How does a nanobody grip a helical surface where acidic side chains, which need polar partners, lie among aromatic and aliphatic ones, which favor burial? That is the problem posed by this site on a type II toxin-antitoxin system RelE/ParE family toxin from Verrucomicrobiota. All structures and binding effects here are computed, and none has been checked by experiment.

Target sequence, possibly a single domain: MAKKLVISEEAESDLEDIWDYIAMDSPLKADRFIDQLFRKCLDLSELDGVGRQRNELYQGLLSLPHKKFVIFFTREKSKVNIVRILRGSRDLDPLFEDG

Starting nanobody: QVQLQESGGGLVQPGGSLRLSCAASGSTFNIFRMGWYRQVPGKERELVATIGSTGSTFFADSARGRFTISRGNAKNTVYLQMNNLKPEDTAVYYCWSRQLRDGVISTWGQGTQVTVSS

The predicted pose of the binder on its target:
Amino acid sequence: MAKKLVISEEAESDLEDIWDYIAMDSPLKADRFIDQLFRKCLDLSELDGVGRQRNELYQGLLSLPHKKFVIFFTREKSKVNIVRILRGSRDLDPLFEDG
Amino acid sequence: QVQLQESGGGLVQPGGSLRLSCAASGSTFNIFRMGWYRQVPGKERELVATIGSTGSTFFADSARGRFTISRGNAKNTVYLQMNNLKPEDTAVYYCWSRQLRDGVISTWGQGTQVTVSS
């Protein structure tokens, strides 16, 4: 059974920021890129064992690259949580130190 | 699964105002973005304005400064306030939404006519 896909409020905001940035050039390109990112997220909910372990950032965190971005997620028995979707070159430590 | 219902179109004189409303119903979970496109006969639909789930807005150049877009309290209704209307704003206005669920789903309303004429 495929796991439930959950997109966090922070990841939803990340998706909006990505859409806004690309839409300055073309709303159609922005739509297409958001489609690609979401499709990747769906793949994570359907496939086990995908993702690089990123425990150095946050215990249980996984990552998967897509173009210039990295999808950060956690995987549980019944669900996949999309935590953030960030540019690959960004300083990550401040983003995962709260809580 | 989402149904969109537009309202508020009509005939208005140049310089006038109209407020378009769009209500989403049905399976409205995970609506990512809503907005408005318009179409003049013989031309492709063009973006007018959109608003995201966090309140971020986008406007085409032709609408910027004259139109505003907002969402209702439940976030399943979107409003387009159109001020200082010009004859070139005459078109069919379509509500549009995009959902993030078992795939990316775009939904269009049936359209509402806006006519700006003396």

Numbering runs sequentially along each chain, not by an antibody scheme. Each design is compared with the template, the best design so far, initially the starting nanobody.

## Positions 101 and 104

What does Arg101→Val / Val104→Ala do in CDR3? The design is expected to be a much stronger binder and becomes the template. Position 101 grazes target Phe38 before and after, while Ala104 gives up valine's packing on Asp35 and Phe38. Binder Asp102 gains a salt bridge to Arg39 and packing on Leu42, though binder Arg98 loses its bridge to Asp31. Smaller side chains may let the loop settle differently, but neither swap can be credited alone.

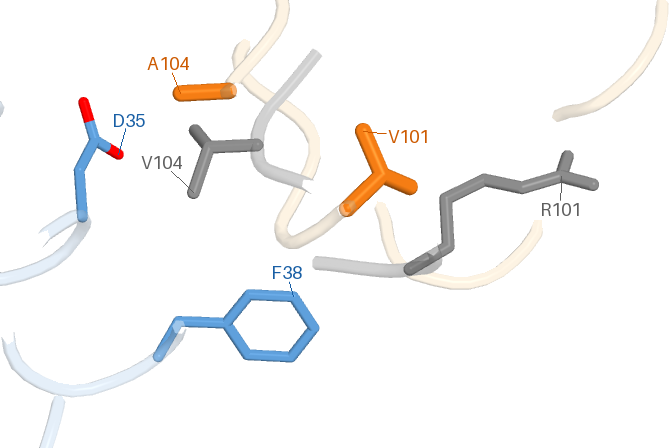
Arg101→Val / Val104→Ala near Asp35 and Phe38, with old side chains gray, new ones orange and target residues blue. Only one of the repeated predictions is pictured each time, with dashes for its possible hydrogen bonds; the description keeps to bonds found in a majority of the models.

## Positions 58 and 100

How does Phe58→Leu / Leu100→Phe fare? It ranks far worse. In the template, Phe58 of CDR2 lies against target Trp19, Ala23 and Pro27, and Leu100 of CDR3 against Phe38. The variant has no reliable pose, so neither swap can be singled out.

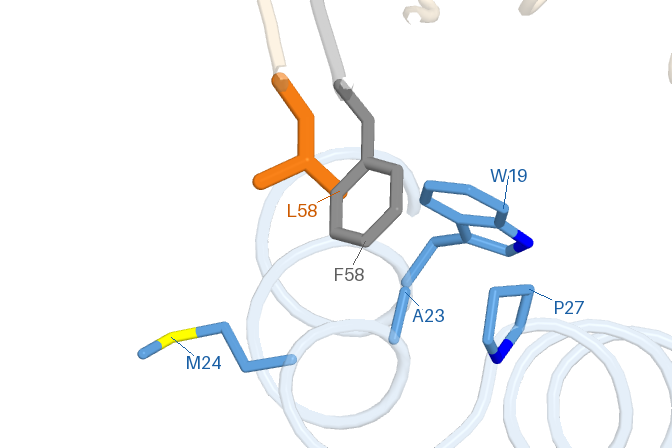
Phe58→Leu with target Trp19, Ala23, Met24 and Pro27.

## Position 58

What about Phe58→Leu alone? The design is expected to be a weaker binder. Leucine keeps target Trp19 and Ala23 but misses Pro27, and binder Arg98 regains its bridge to Asp31. Reduced nonpolar contact may explain the decline in this template.

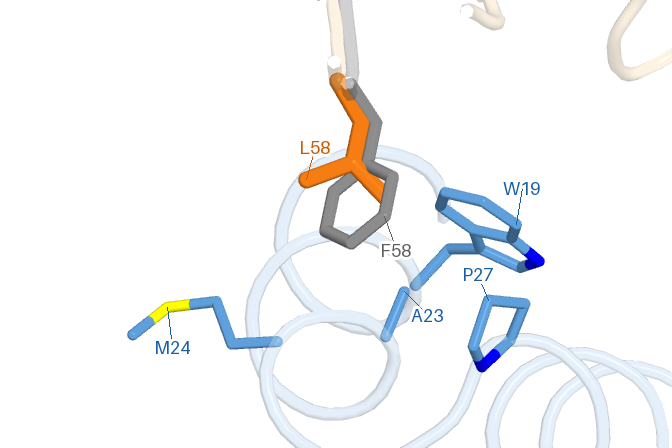
Phe58→Leu beside target Trp19, Ala23 and Pro27.

## Positions 96 and 100

Where does Trp96→Thr / Leu100→Phe leave CDR3? It ranks far worse. Trp96 grazes target Asp31, whereas threonine makes no lasting contact. Phe100 reaches beyond Phe38 to Leu15 and Ile34, but binder Asp102 loses Arg39 and Leu42, and binder Thr54 loses Ser13. Either swap might displace the loop.

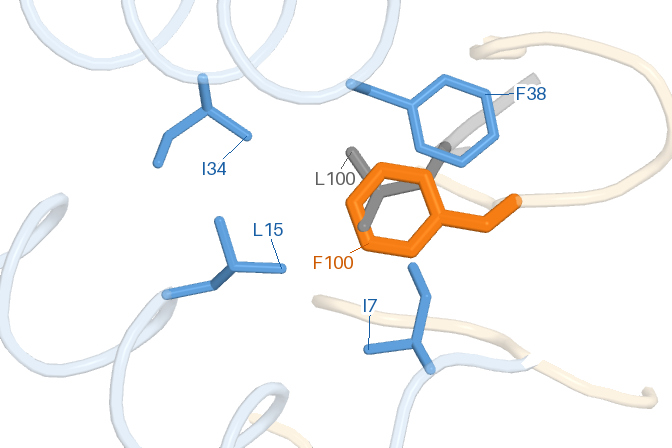
Leu100→Phe with target Leu15, Ile34 and Phe38.

## Positions 32 and 58

What follows from Phe32→Gln / Phe58→Leu? A much weaker binder is expected, with no dependable pose. Phe32 of CDR1 sits against target Leu15, Glu16, Trp19 and Ile34. Since Leu58 alone costs less, polar glutamine probably adds harm in this largely nonpolar patch.

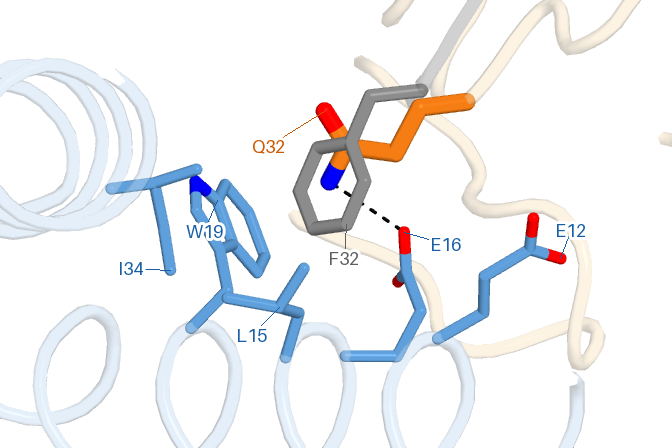
Phe32→Gln with target Leu15, Glu16, Trp19 and Ile34.

## Positions 33 and 100

How does Arg33→Trp / Leu100→Arg compare? It ranks far worse, and its placement is uncertain. Arg33 of CDR1 rests on target Trp19 and pairs with Asp20. Tryptophan cannot form that salt bridge, and Arg100 puts a charge where leucine meets target Phe38. Either could be responsible.

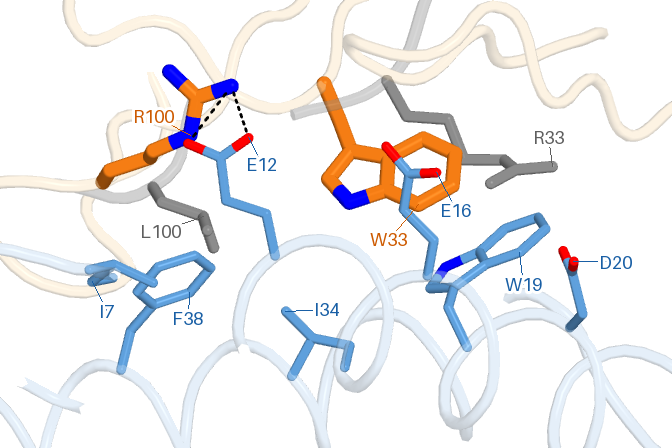
Arg33→Trp / Leu100→Arg with target Trp19, Asp20 and Phe38.

## Position 96

What is the effect of Trp96→Tyr? The design ranks about the same, so the template stays. Tryptophan's faint contact with target Asp31 disappears, while binder Arg98 bridges to that aspartate again. Position 96 seems to contribute little directly.

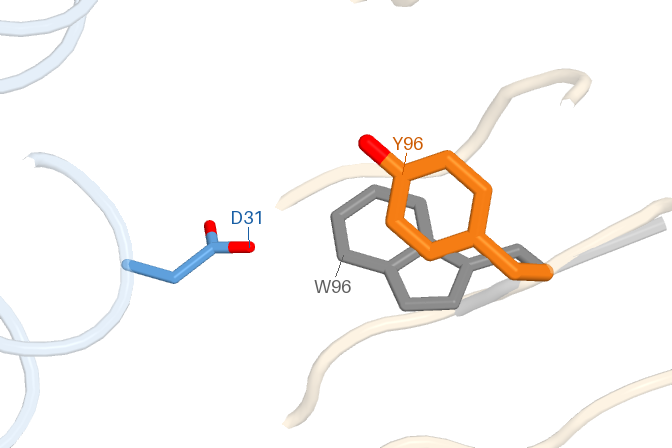
Trp96→Tyr near target Asp31.

## Position 58 again

What happens with Phe58→Gly? The design is expected to be a much weaker binder and finds no convincing pose. Glycine removes the side chain covering target Trp19, Ala23 and Pro27, and may also loosen the binder's backbone.

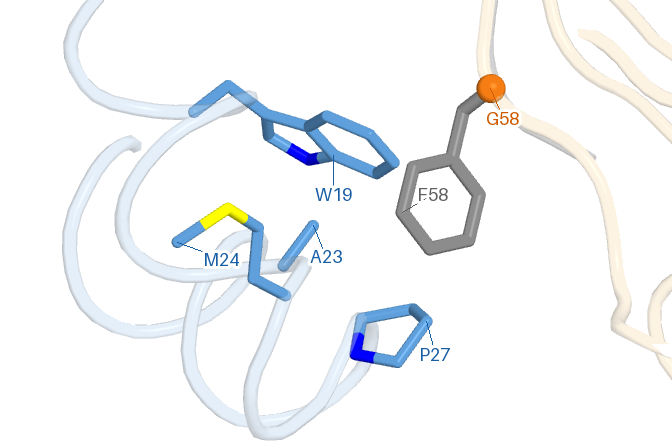
Phe58→Gly with target Trp19, Ala23 and Pro27.

## Position 98

How does CDR3 respond to Arg98→His? The ranking is essentially level, and the swap is not kept. Arginine packs on target Asp31 and forms a salt bridge with Asp35; histidine keeps the packing and hydrogen-bonds to both. A full positive charge appears unnecessary here.

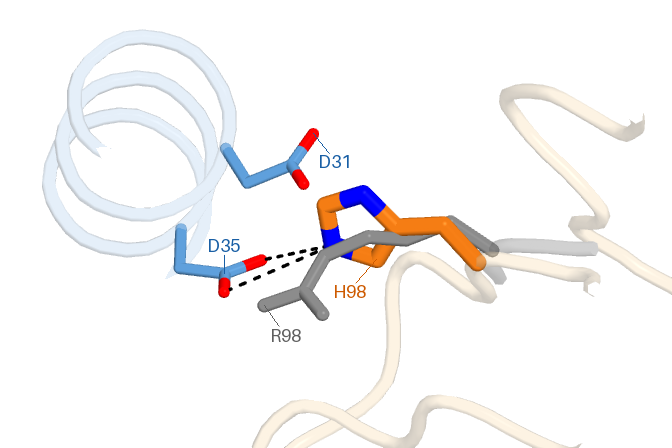
Arg98→His with target Asp31 and Asp35.

## Position 102

What does Asp102→Pro do in the same loop? Predicted binding is about unchanged, and the template stands. Proline preserves packing on target Leu42 but gives up the salt bridge to Arg39. That pair may be worth little, as is common when water competes for charges.

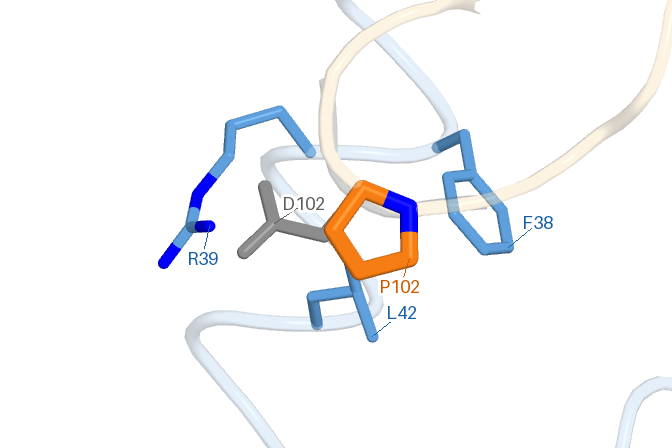
Asp102→Pro with target Arg39 and Leu42.

## Position 54

How does Thr54→Met in CDR2 turn out? It ranks better and becomes the template. Threonine's side-chain hydrogen bond to target Glu16 goes, but the backbone bond remains, and methionine extends the packing from Ser13 and Glu16 to Glu9 and Glu12. Its flexible chain plausibly covers the glutamates' hydrocarbon stems. Binder Ser56 also gains a hydrogen bond to Glu16, and Phe58 trades target Pro27 for Met24.

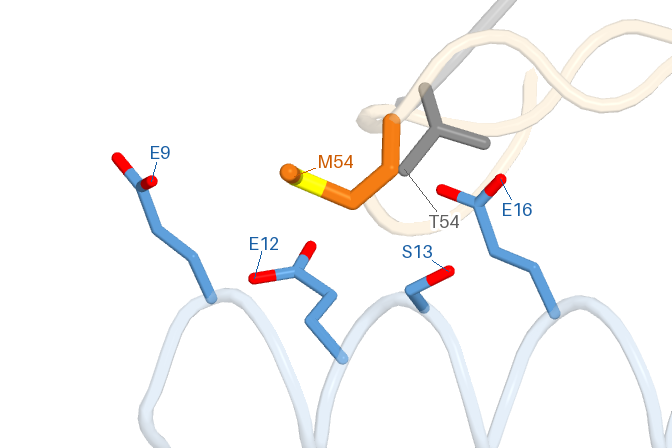
Thr54→Met with target Glu9, Glu12, Ser13 and Glu16.

## Positions 33 and 52

What comes of Arg33→Lys / Gly52→Pro? The design is expected to be a much weaker binder, without a trustworthy pose. Lysine keeps the charge but may not reproduce arginine's fit against target Trp19 and Asp20. Gly52 only brushes target Glu16, yet proline could distort CDR2. The two effects cannot be separated.

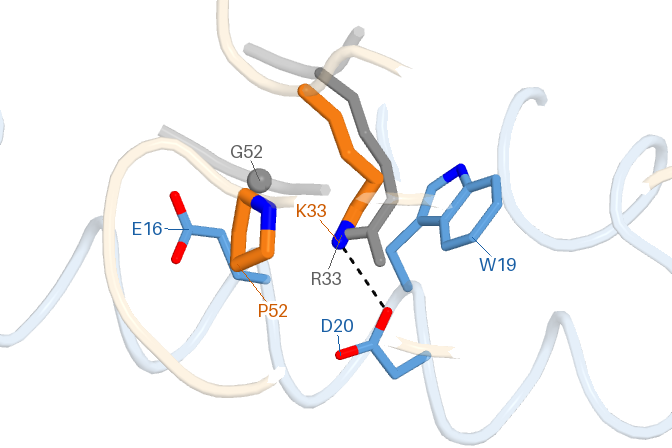
Arg33→Lys / Gly52→Pro with target Glu16, Trp19 and Asp20.

## Positions 58 and 104

Where does Phe58→Pro / Ala104→Val land? It ranks far worse, with no settled pose. Proline replaces the ring lying on target Trp19, Ala23 and Met24 and may strain the backbone. Valine restores the original bulk near target Asp35, and its share of the loss is unknown.

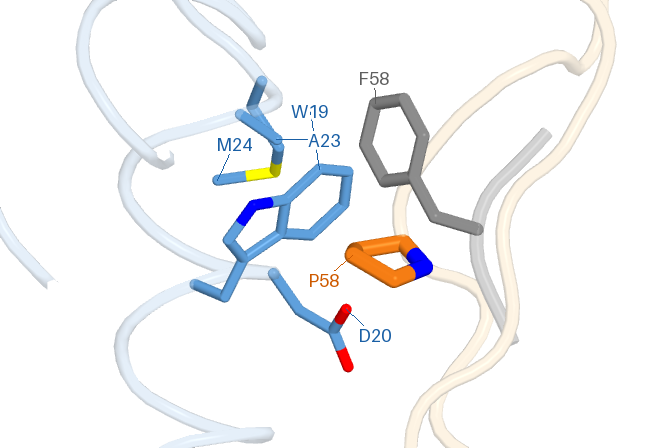
Phe58→Pro, laid onto the earlier design's pose, with target Trp19, Ala23 and Met24.

## Positions 58 and 98

What is the result of Phe58→Asn / Arg98→Leu? The design is expected to be a stronger binder and takes over as template. Asn58 keeps only target Trp19, and Leu98 packs on Asp31 without arginine's salt bridges to Asp31 and Asp35. Binder Asp102 loses Arg39 and Leu42, while Ala104 gains packing on Ile34 and a backbone hydrogen bond to Asp35. A reseated CDR3 may outweigh the losses, though neither swap is tested alone.

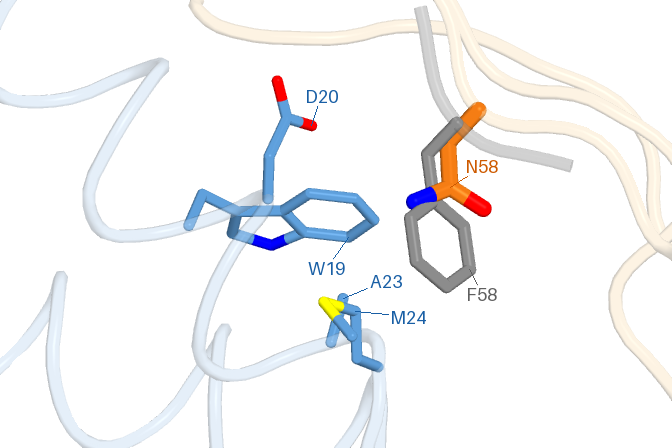
Phe58→Asn with target Trp19, Ala23 and Met24.

## Position 104

What does Ala104→His bring? It ranks far worse. Histidine holds no steady contact, forfeiting alanine's packing on target Ile34 and Asp35 and its backbone bond. Binder Phe32 also loses Ile34 and Ser56 loses Asp20, although framework Leu47 gains Trp19. The ring is probably too large for this close approach.

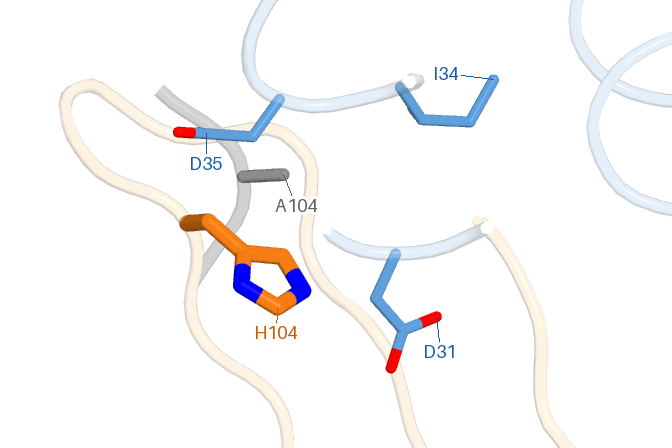
Ala104→His with target Asp31, Ile34 and Asp35.

## Positions 33 and 103

How does Arg33→Gly / Gly103→Val perform? A much weaker binder is expected, and no clear pose emerges. Gly33 has no side chain to offer target Trp19 or Asp20. Gly103 skims target Asp35, Phe38, Arg39 and Leu42, where valine could crowd the helix or restrict the loop. Both explanations remain open.

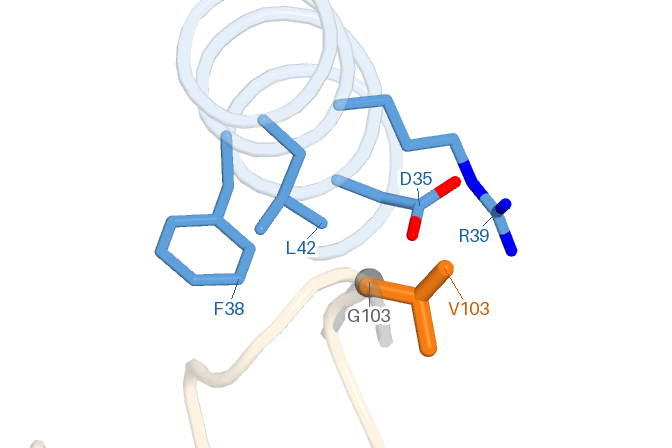
Gly103→Val, laid onto the earlier design's pose, with target Asp35, Phe38, Arg39 and Leu42.

## What the target wants

The best design overall carries Thr54→Met / Phe58→Asn / Arg98→Leu / Arg101→Val / Val104→Ala. It ranks far better than the start, and its interface is predicted with confidence.

Final nanobody: QVQLQESGGGLVQPGGSLRLSCAASGSTFNIFRMGWYRQVPGKERELVATIGSMGSTNFADSARGRFTISRGNAKNTVYLQMNNLKPEDTAVYYCWSLQLVDGAISTWGQGTQVTVSS

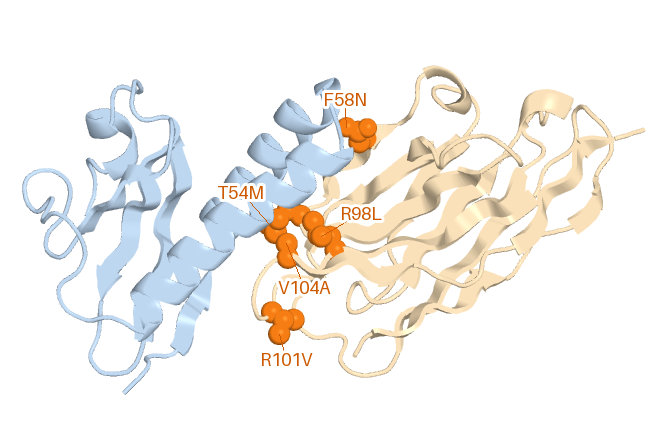
The final complex, with the target pale blue, the binder pale orange and side chains that differ from the start as orange spheres.

The predictions favor keeping aromatic Phe32 against target Leu15, Trp19 and Ile34, positively charged Arg33 against Trp19 and Asp20, and aliphatic Leu100 against Phe38. Every design altering these ranks far worse, though always with a second swap.

Along the acidic stretch, they favor a long nonpolar side chain at binder position 54, with Ser53 and Ser56 hydrogen-bonding to target Glu16. Position 104 suits a small residue that lets the backbone reach target Asp35. Position 58 keeps contact with target Trp19 through phenylalanine or, alongside Leu98, asparagine. Salt bridges from binder positions 98 and 102 appear dispensable.

The predictions argue against bulk at binder position 104, against glycine or leucine at 58 and, less certainly, against proline at 58 or replacing Gly52 and Gly103.